Engineer: The feature that catches my eye on this target, a bacterial Rrf2 family transcriptional regulator, is an aspartate in an exposed loop, with a helix carrying several more acids nearby. I want to know what a 94-residue minibinder should put against them. The target is: MKLTTKGRYGLRLMLELARHYGQGPVLVDRIAQNQALSPHYVHVLVTPLKTAGLVRSLRGPNGGYELAKPPAEITAFDIIQALEGDISLVQCTDDHALCQRAGHCVSQSLWAKIDAAVEEILQTRTLDTLLHEQLQHEQEHPLMFHI
The starting binder, our first template, is: GIIKKLKKLLKKLEKLAKKESPEDRKTMMSDVNSMRRRIRRLKRYAKNIKKIKSKKYRKEMKKIVKKKMKRSLKHMKSRLKTFKKLLKEEKAKR

Backbone model:
């Protein structure tokens, strides 16, 4: 399982785009400022998200990035897979030694179960549900009074 | 079966990815390679199911692998639509 900084910041970027969904694109510099990222790193995050069909770019003076489809149609799995690739614990290497141990295929079953559980959690969480949780948390813990 | 369908979709995705500009091609090929690794893993799981002696674990493993294959099929069909859309948008700019 390879959840890196890229996956964490990519999810935060997607939540920001979801917050503005339907209100026009969000400028690169605004995303960079809000997420405390360089504009270059914002591009690093967005490129695979565009290729995955999750984000689109809009050109022009009021251009930027926006979600390519509704937040309810985007799962956490879609986002993490686009950014991290294959999120399996088991590598696609030769496992003849494991297969030759008759009655010891339990370890393969264990890893397959763990992968399935991770995928299930990520597939059942949409960007929409995550956004609603974030907005609810913000209402309960207003950030502007911690100055 | 489903593995054959996944392999056919992978070939279509790879072909489309190679038609893109060099910048987008790199990202699309990375995605194709990730899907290839997943297909290889699913194929290995399916092969190894026959070696499971416990009937209970064999049923459990079949259920898990079948679910993963169905999700992969849905995912790759969606990615195929996205790659076609991106390629059409590139051609329209010409």
């Amino acid at each position: 399982m390879k959840l890196t900084t890229k996956g964490r910041y990519g999810l935060r970027l997607m939540l920001e785009l979801a917050r503005h969904y339907g209100q026009g694109p969000v400028l690169v510099d605004r995303i960079a400022q809000n997420q405390a990222l360089s504009p270059h790193y914002v591009h690093v995050l967005v490129t695979p998200l565009k290729t995955a069909g999750l984000v689109r770019s809009l050109r022009g003076p009021n251009g930027g990035y926006e979600l390519a489809k509704p937040p309810a149609e985007i799962t956490a799995f879609d986002i993490i897979q686009a950014l991290e690739g294959d999120i399996s614990l088991v590598q696609c290497t030769d496992d003849h030694a494991l297969c030759q141990r008759a009655g010891h295929c339990v370890s393969q079953s264990l890893w397959a179960k763990i992968d399935a559980a991770v995928e299930e959690i990520l597939q059942t969480r949409t960007l929409d549900t995550l956004l609603h949780e974030q907005l609810q948390h913000e209402q309960e813990h207003p950030l502007m009074f911690h100055i | 079966g489903i593995i054959k369908k996944l392999k056919k979709l992978l070939k279509k995705l790879e072909k489309l990815a190679k038609k893109e500009s060099p910048e987008d091609r790199k990202t699309m090929m990375s995605d194709v390679n990730s899907m290839r690794r997943r297909i290889r893993r699913l194929k290995r799981y399916a092969k190894n199911i026959k070696k499971i002696k416990s009937k209970k674990y064999r049923k459990e493993m079949k259920k898990i692998v079948k679910k993963k294959m169905k999700r992969s099929l849905k995912h790759m069909k969606s990615r195929l639509k996205t790659f076609k859309k991106l390629l059409k948008e590139e051609k329209a700019k010409r």

Analyst: That aspartate is D86 of the target. In the starting model, binder R41 forms a salt bridge with it and binder S34 hydrogen-bonds to its backbone. Both sit on the binder's helix 2. Helix 3 runs along the target's acidic helix, where binder K67, K68 and R71 pair with target E119 and E120, while binder M61 and I64 cover target A112. Everything here, poses and verdicts alike, is a structure prediction model's opinion of the interface; no lab has measured it.

Engineer: Start beside the aspartate, then. What does S34R do?

Analyst: The candidate is predicted to bind worse, so S34 stays. That serine is small and polar, and it hydrogen-bonds to the backbone of target D86. The model gives no reliable placement for the arginine. My inference is that the long side chain is too big for a spot where a short one fits closely, even with an acid nearby.

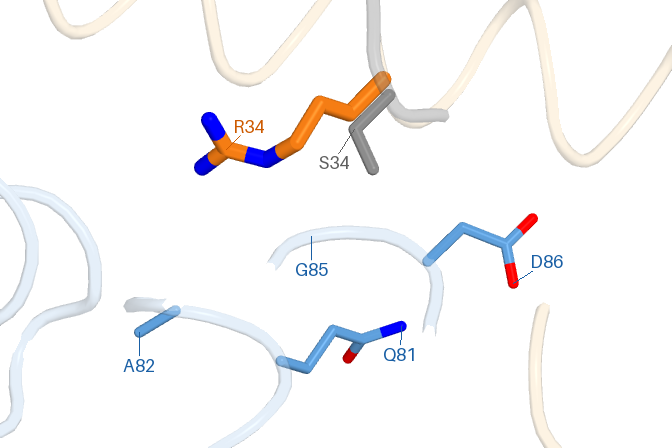
Close-up of S34R, with the old side chain in gray, the new one in orange and target residues Q81, A82, G85 and D86 in blue. The close-ups each come from a single predicted structure, whose polar contacts are dashed; the description keeps to bonds found in a majority of the models.

Engineer: Next is a triple, R38L/K51T/T82Y. R38 and K51 are on helix 2, T82 on helix 3.

Analyst: Predicted affinity decreases sharply, and the template is unchanged. Before the swaps, R38 only grazes target F77, Q81 and D86, K51 has no lasting contact, and T82 rests against target G53. None of the new side chains is placed reliably. Tyrosine may be too bulky beside G53, but three swaps came together, so the blame can't be assigned.

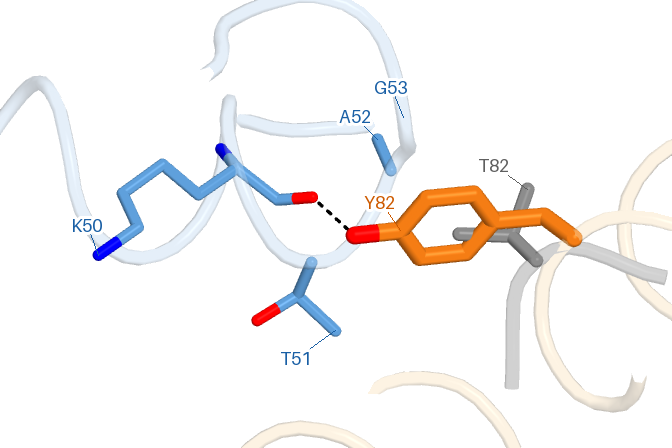
Close-up of T82Y, with target residues K50, T51, A52 and G53.

Engineer: What about L42I, also on helix 2?

Analyst: This one is a better predicted binder, and I42 enters the template. Neither leucine nor isoleucine has a lasting contact with the target, so the contacts don't really explain the gain. Small shifts appear elsewhere: binder S34 now packs against target G85, and I64 reaches target A116 while K68 lets go of it.

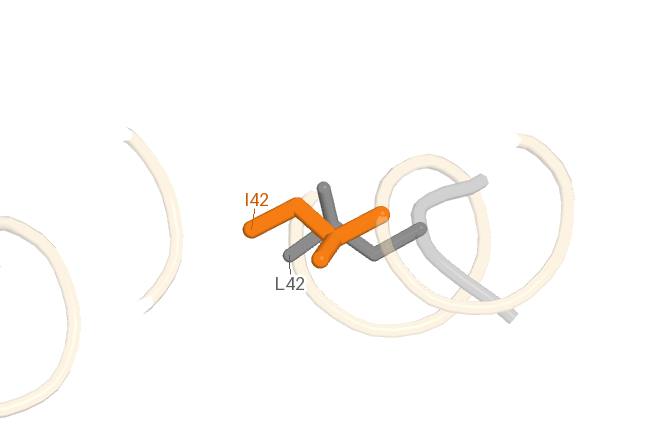
Close-up of L42I, where no target residue is close enough to be drawn.

Engineer: Now R41F/R79H, which changes the partner of D86 along with a helix 3 residue.

Analyst: The candidate is much less likely to bind, by the model, so both arginines stay. R41 holds target D86 through a salt bridge and lies against S88; R79 packs on target A52. Phenylalanine has no charge to offer D86, which probably hurts. Still, neither new side chain is confidently placed, and the pair doesn't show how much R79H contributes.

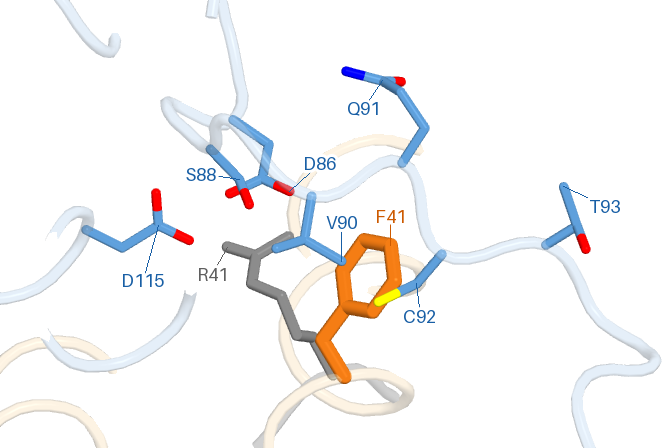
Close-up of R41F, laid onto the earlier design's pose, with target residues D86, S88, V90, Q91, C92, T93 and D115.

Engineer: And R37K, a gentler swap on the same helix?

Analyst: Predicted binding is essentially unchanged, and the template keeps R37. Both side chains sit at the fringe of the site, only just reaching target D86. Since both are long and positively charged, it makes sense that one stands in for the other.

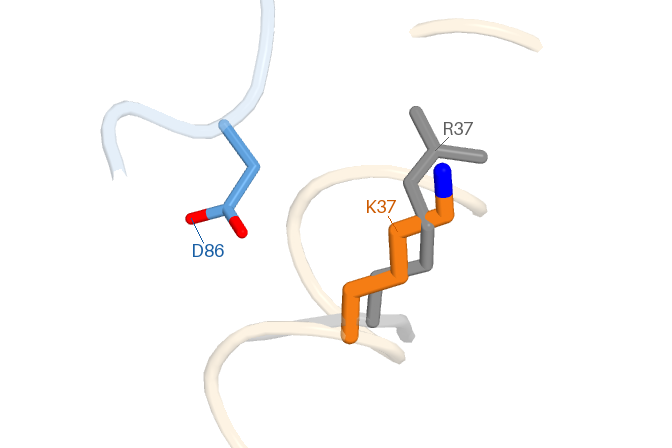
Close-up of R37K, with target residue D86.

Engineer: Then K5E/Y57E/R79Y, spread over helix 1 and helix 3.

Analyst: The model rates this a far poorer predicted binder, and none of the three is kept. K5 has no lasting contact to lose. Y57 packs on target V106, and R79 on target A52. A charged glutamate is a poor match for the greasy valine, which may be part of the problem, but the new side chains lack reliable positions and the swaps aren't separated.

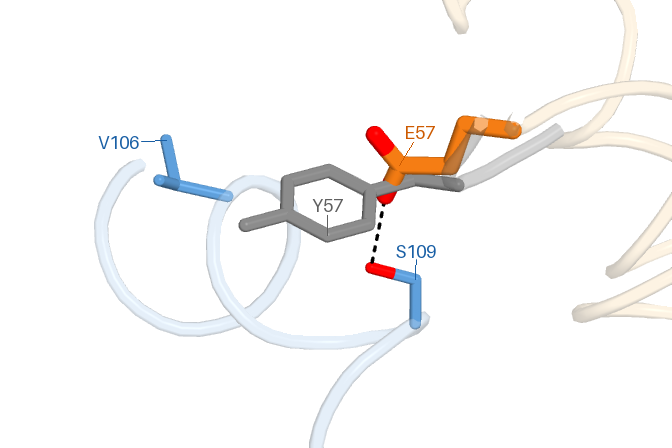
Close-up of Y57E, with target residues V106 and S109.

Engineer: K93R, near the end of helix 3?

Analyst: No real change in predicted affinity, so K93 remains. The lysine has no steady contact in the template, while the arginine comes near target R59, positive beside positive. Lysine carries the same charge, so the swap brings little new chemistry.

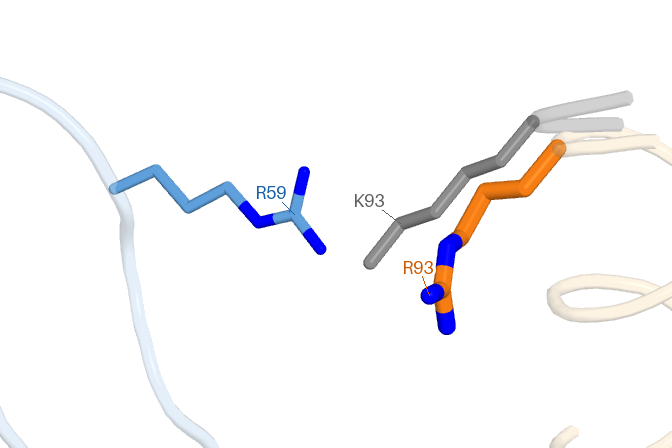
Close-up of K93R, with target residue R59.

Engineer: Next, D24L/R79Q. D24 is on helix 2, and R79 is the helix 3 residue over A52.

Analyst: Predicted binding is improved, and both swaps join the template. D24 has no lasting contact, whereas L24 packs on target T51. Q79 keeps the packing on target A52 and adds a hydrogen bond to the backbone of T51. Binder F83 loses its own contact with T51. A likely reason is that an idle charge gives way to a side chain that can pack, though the pair doesn't reveal which swap matters more.

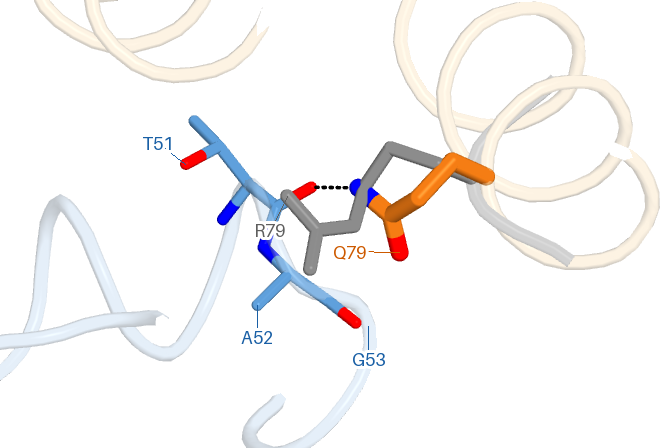
Close-up of R79Q, with target residues T51, A52 and G53.

Engineer: D31N/H75R/T82D: one swap on helix 2, two on helix 3.

Analyst: The candidate is predicted to bind much worse, so the template holds. D31 has no lasting contact, H75 lightly brushes target Q81, and T82 packs on target G53. None of the replacements gets a trustworthy position. With so little to compare, I can't say which swap does the damage.

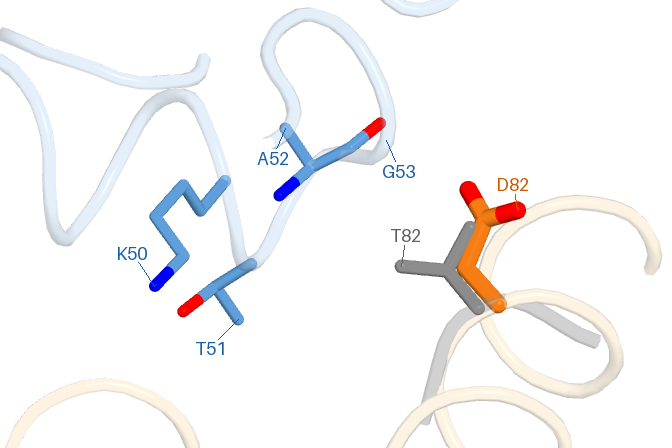
Close-up of T82D, with target residues K50, T51, A52 and G53.

Engineer: Back to the aspartate with R41E, on its own this time.

Analyst: It is less likely to bind, by the model, and R41 stays. The arginine's salt bridge with target D86 and its packing on S88 and T93 disappear. In their place, E41 sits near target D86 and D115, negative facing negative, with a hydrogen bond to S88. Binder R44 gains packing on target C92, and R71 on E119, but that doesn't rescue the prediction. Charge repulsion is the natural inference.

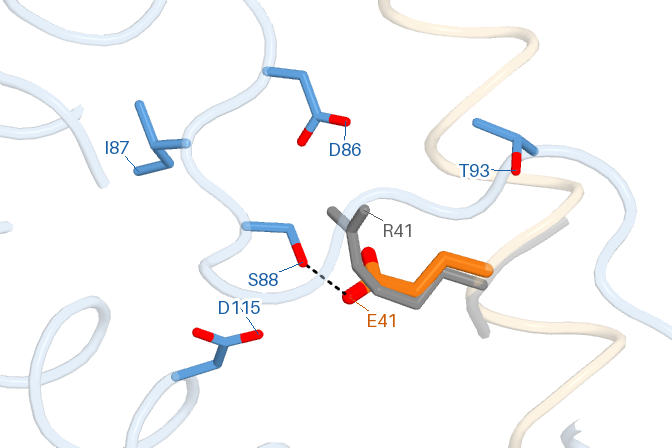
Close-up of R41E, with target residues D86, I87, S88, T93 and D115.

Engineer: Another triple: D31N/N48L on helix 2 and S72R on helix 3.

Analyst: Predicted affinity increases, and all three swaps are carried forward. N31 just grazes target T51 and A52. N48 gives up a hydrogen bond to target Q108, and L48 packs on that residue instead. S72 touches nothing steadily, while R72 forms a salt bridge with target E119. Around them, binder R38 trades its salt bridge with E119 for packing and a hydrogen bond on target Q81, H75 also hydrogen-bonds to Q81, and Q79 loses its bond to the T51 backbone. The added positive charge beside an acidic helix plausibly helps, but the credit belongs to the set.

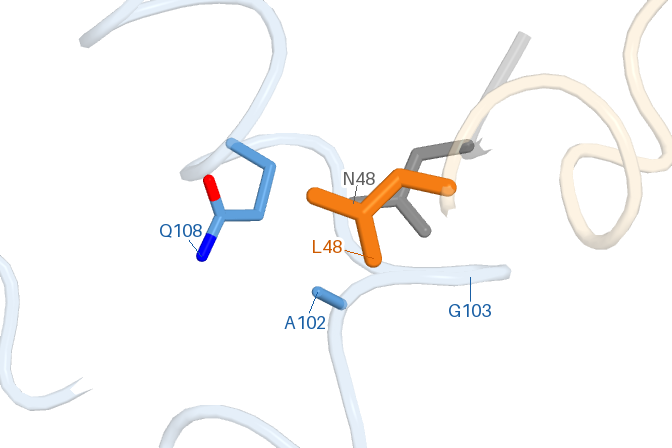
Close-up of N48L, with target residues A102, G103 and Q108.

Engineer: Does that acidic helix need those charges? Try R71L/R72N.

Analyst: This candidate is a much poorer predicted binder, and both arginines are kept. R71 had a salt bridge with target E120 and packing on Q123; L71 packs on target F77, E119 and Q123. R72 had its salt bridge with E119, and N72 has no lasting contact. So L71 gains packing, yet two positive charges facing acids are gone, which probably outweighs it. The pair leaves each share open.

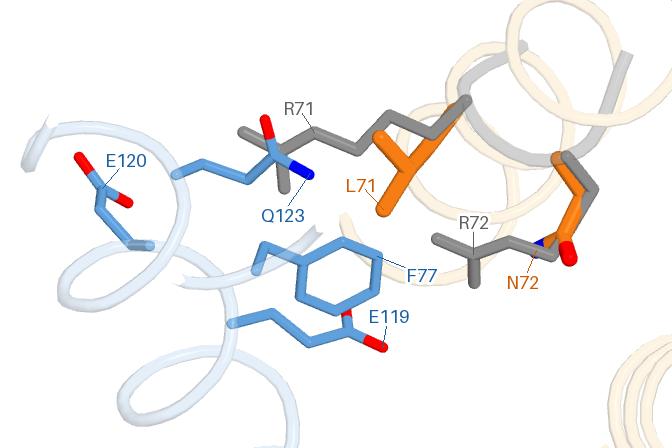
Close-up of R71L/R72N, with target residues F77, E119, E120 and Q123.

Engineer: R44K/I52L, with R44 on helix 2 and I52 in the loop after it?

Analyst: Predicted binding stays about where it was, so the template doesn't move. R44 barely meets target C92, while K44 hydrogen-bonds to its backbone. L52 just reaches target S109, where I52 had nothing steady. R41 also gains a hydrogen bond to S88. Both swaps are conservative, and these extra contacts look too minor to shift the verdict.

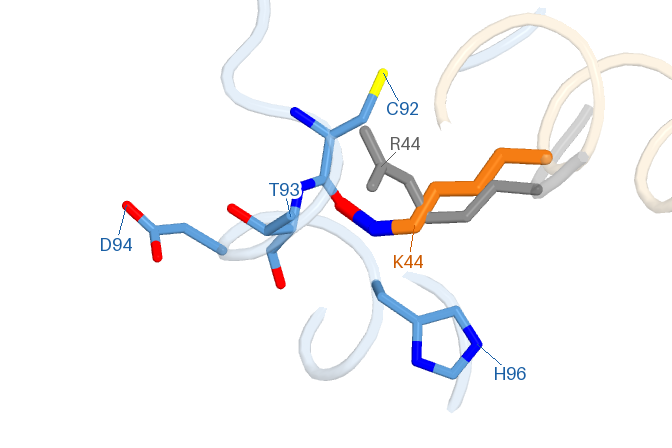
Close-up of R44K, with target residues C92, T93, D94 and H96.

Engineer: Now R71N alone.

Analyst: The model predicts weaker binding, and R71 stays. The salt bridge with target E120 and the packing on Q123 give way to a single hydrogen bond from N71 to E119. Asparagine is shorter and uncharged, so it likely can't replace what arginine offers these acids. Here the effect belongs to position 71 by itself.

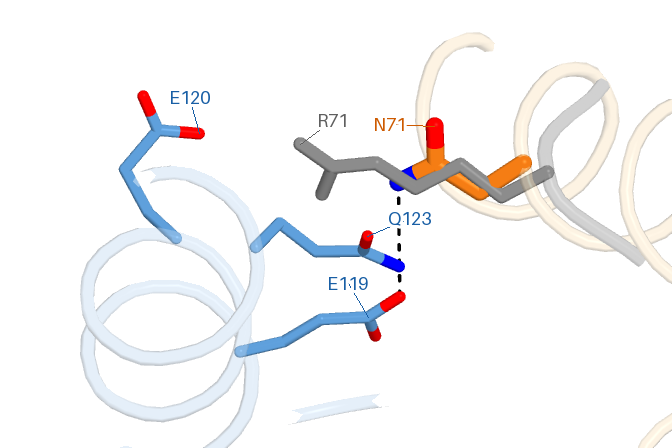
Close-up of R71N, with target residues E119, E120 and Q123.

Engineer: And I64E, in the middle of helix 3?

Analyst: Predicted binding is strongly reduced, so I64 is kept. The isoleucine packs on target A112, K113 and A116; the glutamate only skims A116. Binder K68 picks up packing on A116, without making up for it. A charged side chain is a poor substitute for a greasy one against these alanines.

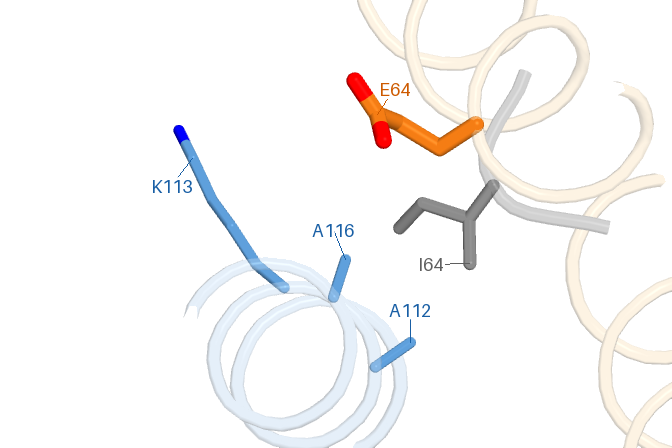
Close-up of I64E, with target residues A112, K113 and A116.

Engineer: Where does that leave the template?

Analyst: The overall best is the template with L42I, D24L/R79Q and D31N/N48L/S72R, and it is predicted to bind much better than the starting design. Its sequence is: GIIKKLKKLLKKLEKLAKKESPELRKTMMSNVNSMRRRIRRIKRYAKLIKKIKSKKYRKEMKKIVKKKMKRRLKHMKSQLKTFKKLLKEEKAKR

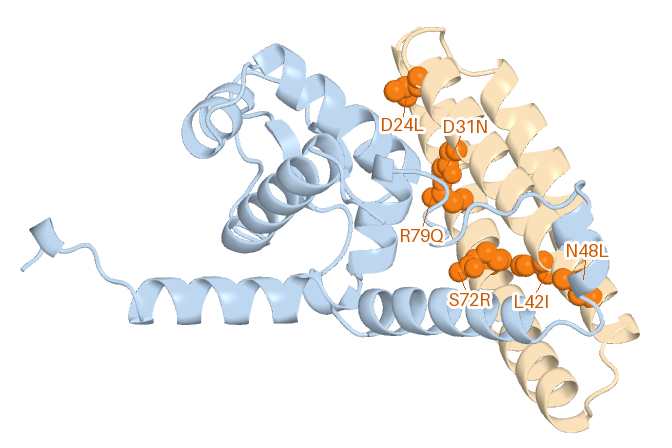
The whole final complex, with the target in pale blue, the binder in pale orange and the side chains that differ from the start as orange spheres.

Engineer: So what does this target want from a binder?

Analyst: The predictions favor three things. First, positive charge against the acids: arginine at 41 for target D86, where glutamate alone does worse, and arginine at 71 for E120, where asparagine alone does worse. R72 facing E119 fits the same pattern, though it was only tested in company.

Second, a greasy side chain at 64 over A112 and A116, the clearest single-swap lesson. Y57 on V106, L24 on T51 and L48 on Q108 point the same way, with less certainty because those swaps were grouped.

Third, small or modest polar side chains where the fit is close: serine at 34 beside G85 and D86, and probably threonine at 82 on G53, since both groups that replaced it are predicted to bind much worse. Glutamine at 79 suits A52 in the one pairing that kept it.

What to avoid is acid near D86, loss of charge along E119 and E120, and charge over the alanines. Positions 37 and 93 tolerate a lysine-arginine exchange, so they offer little to gain from that swap.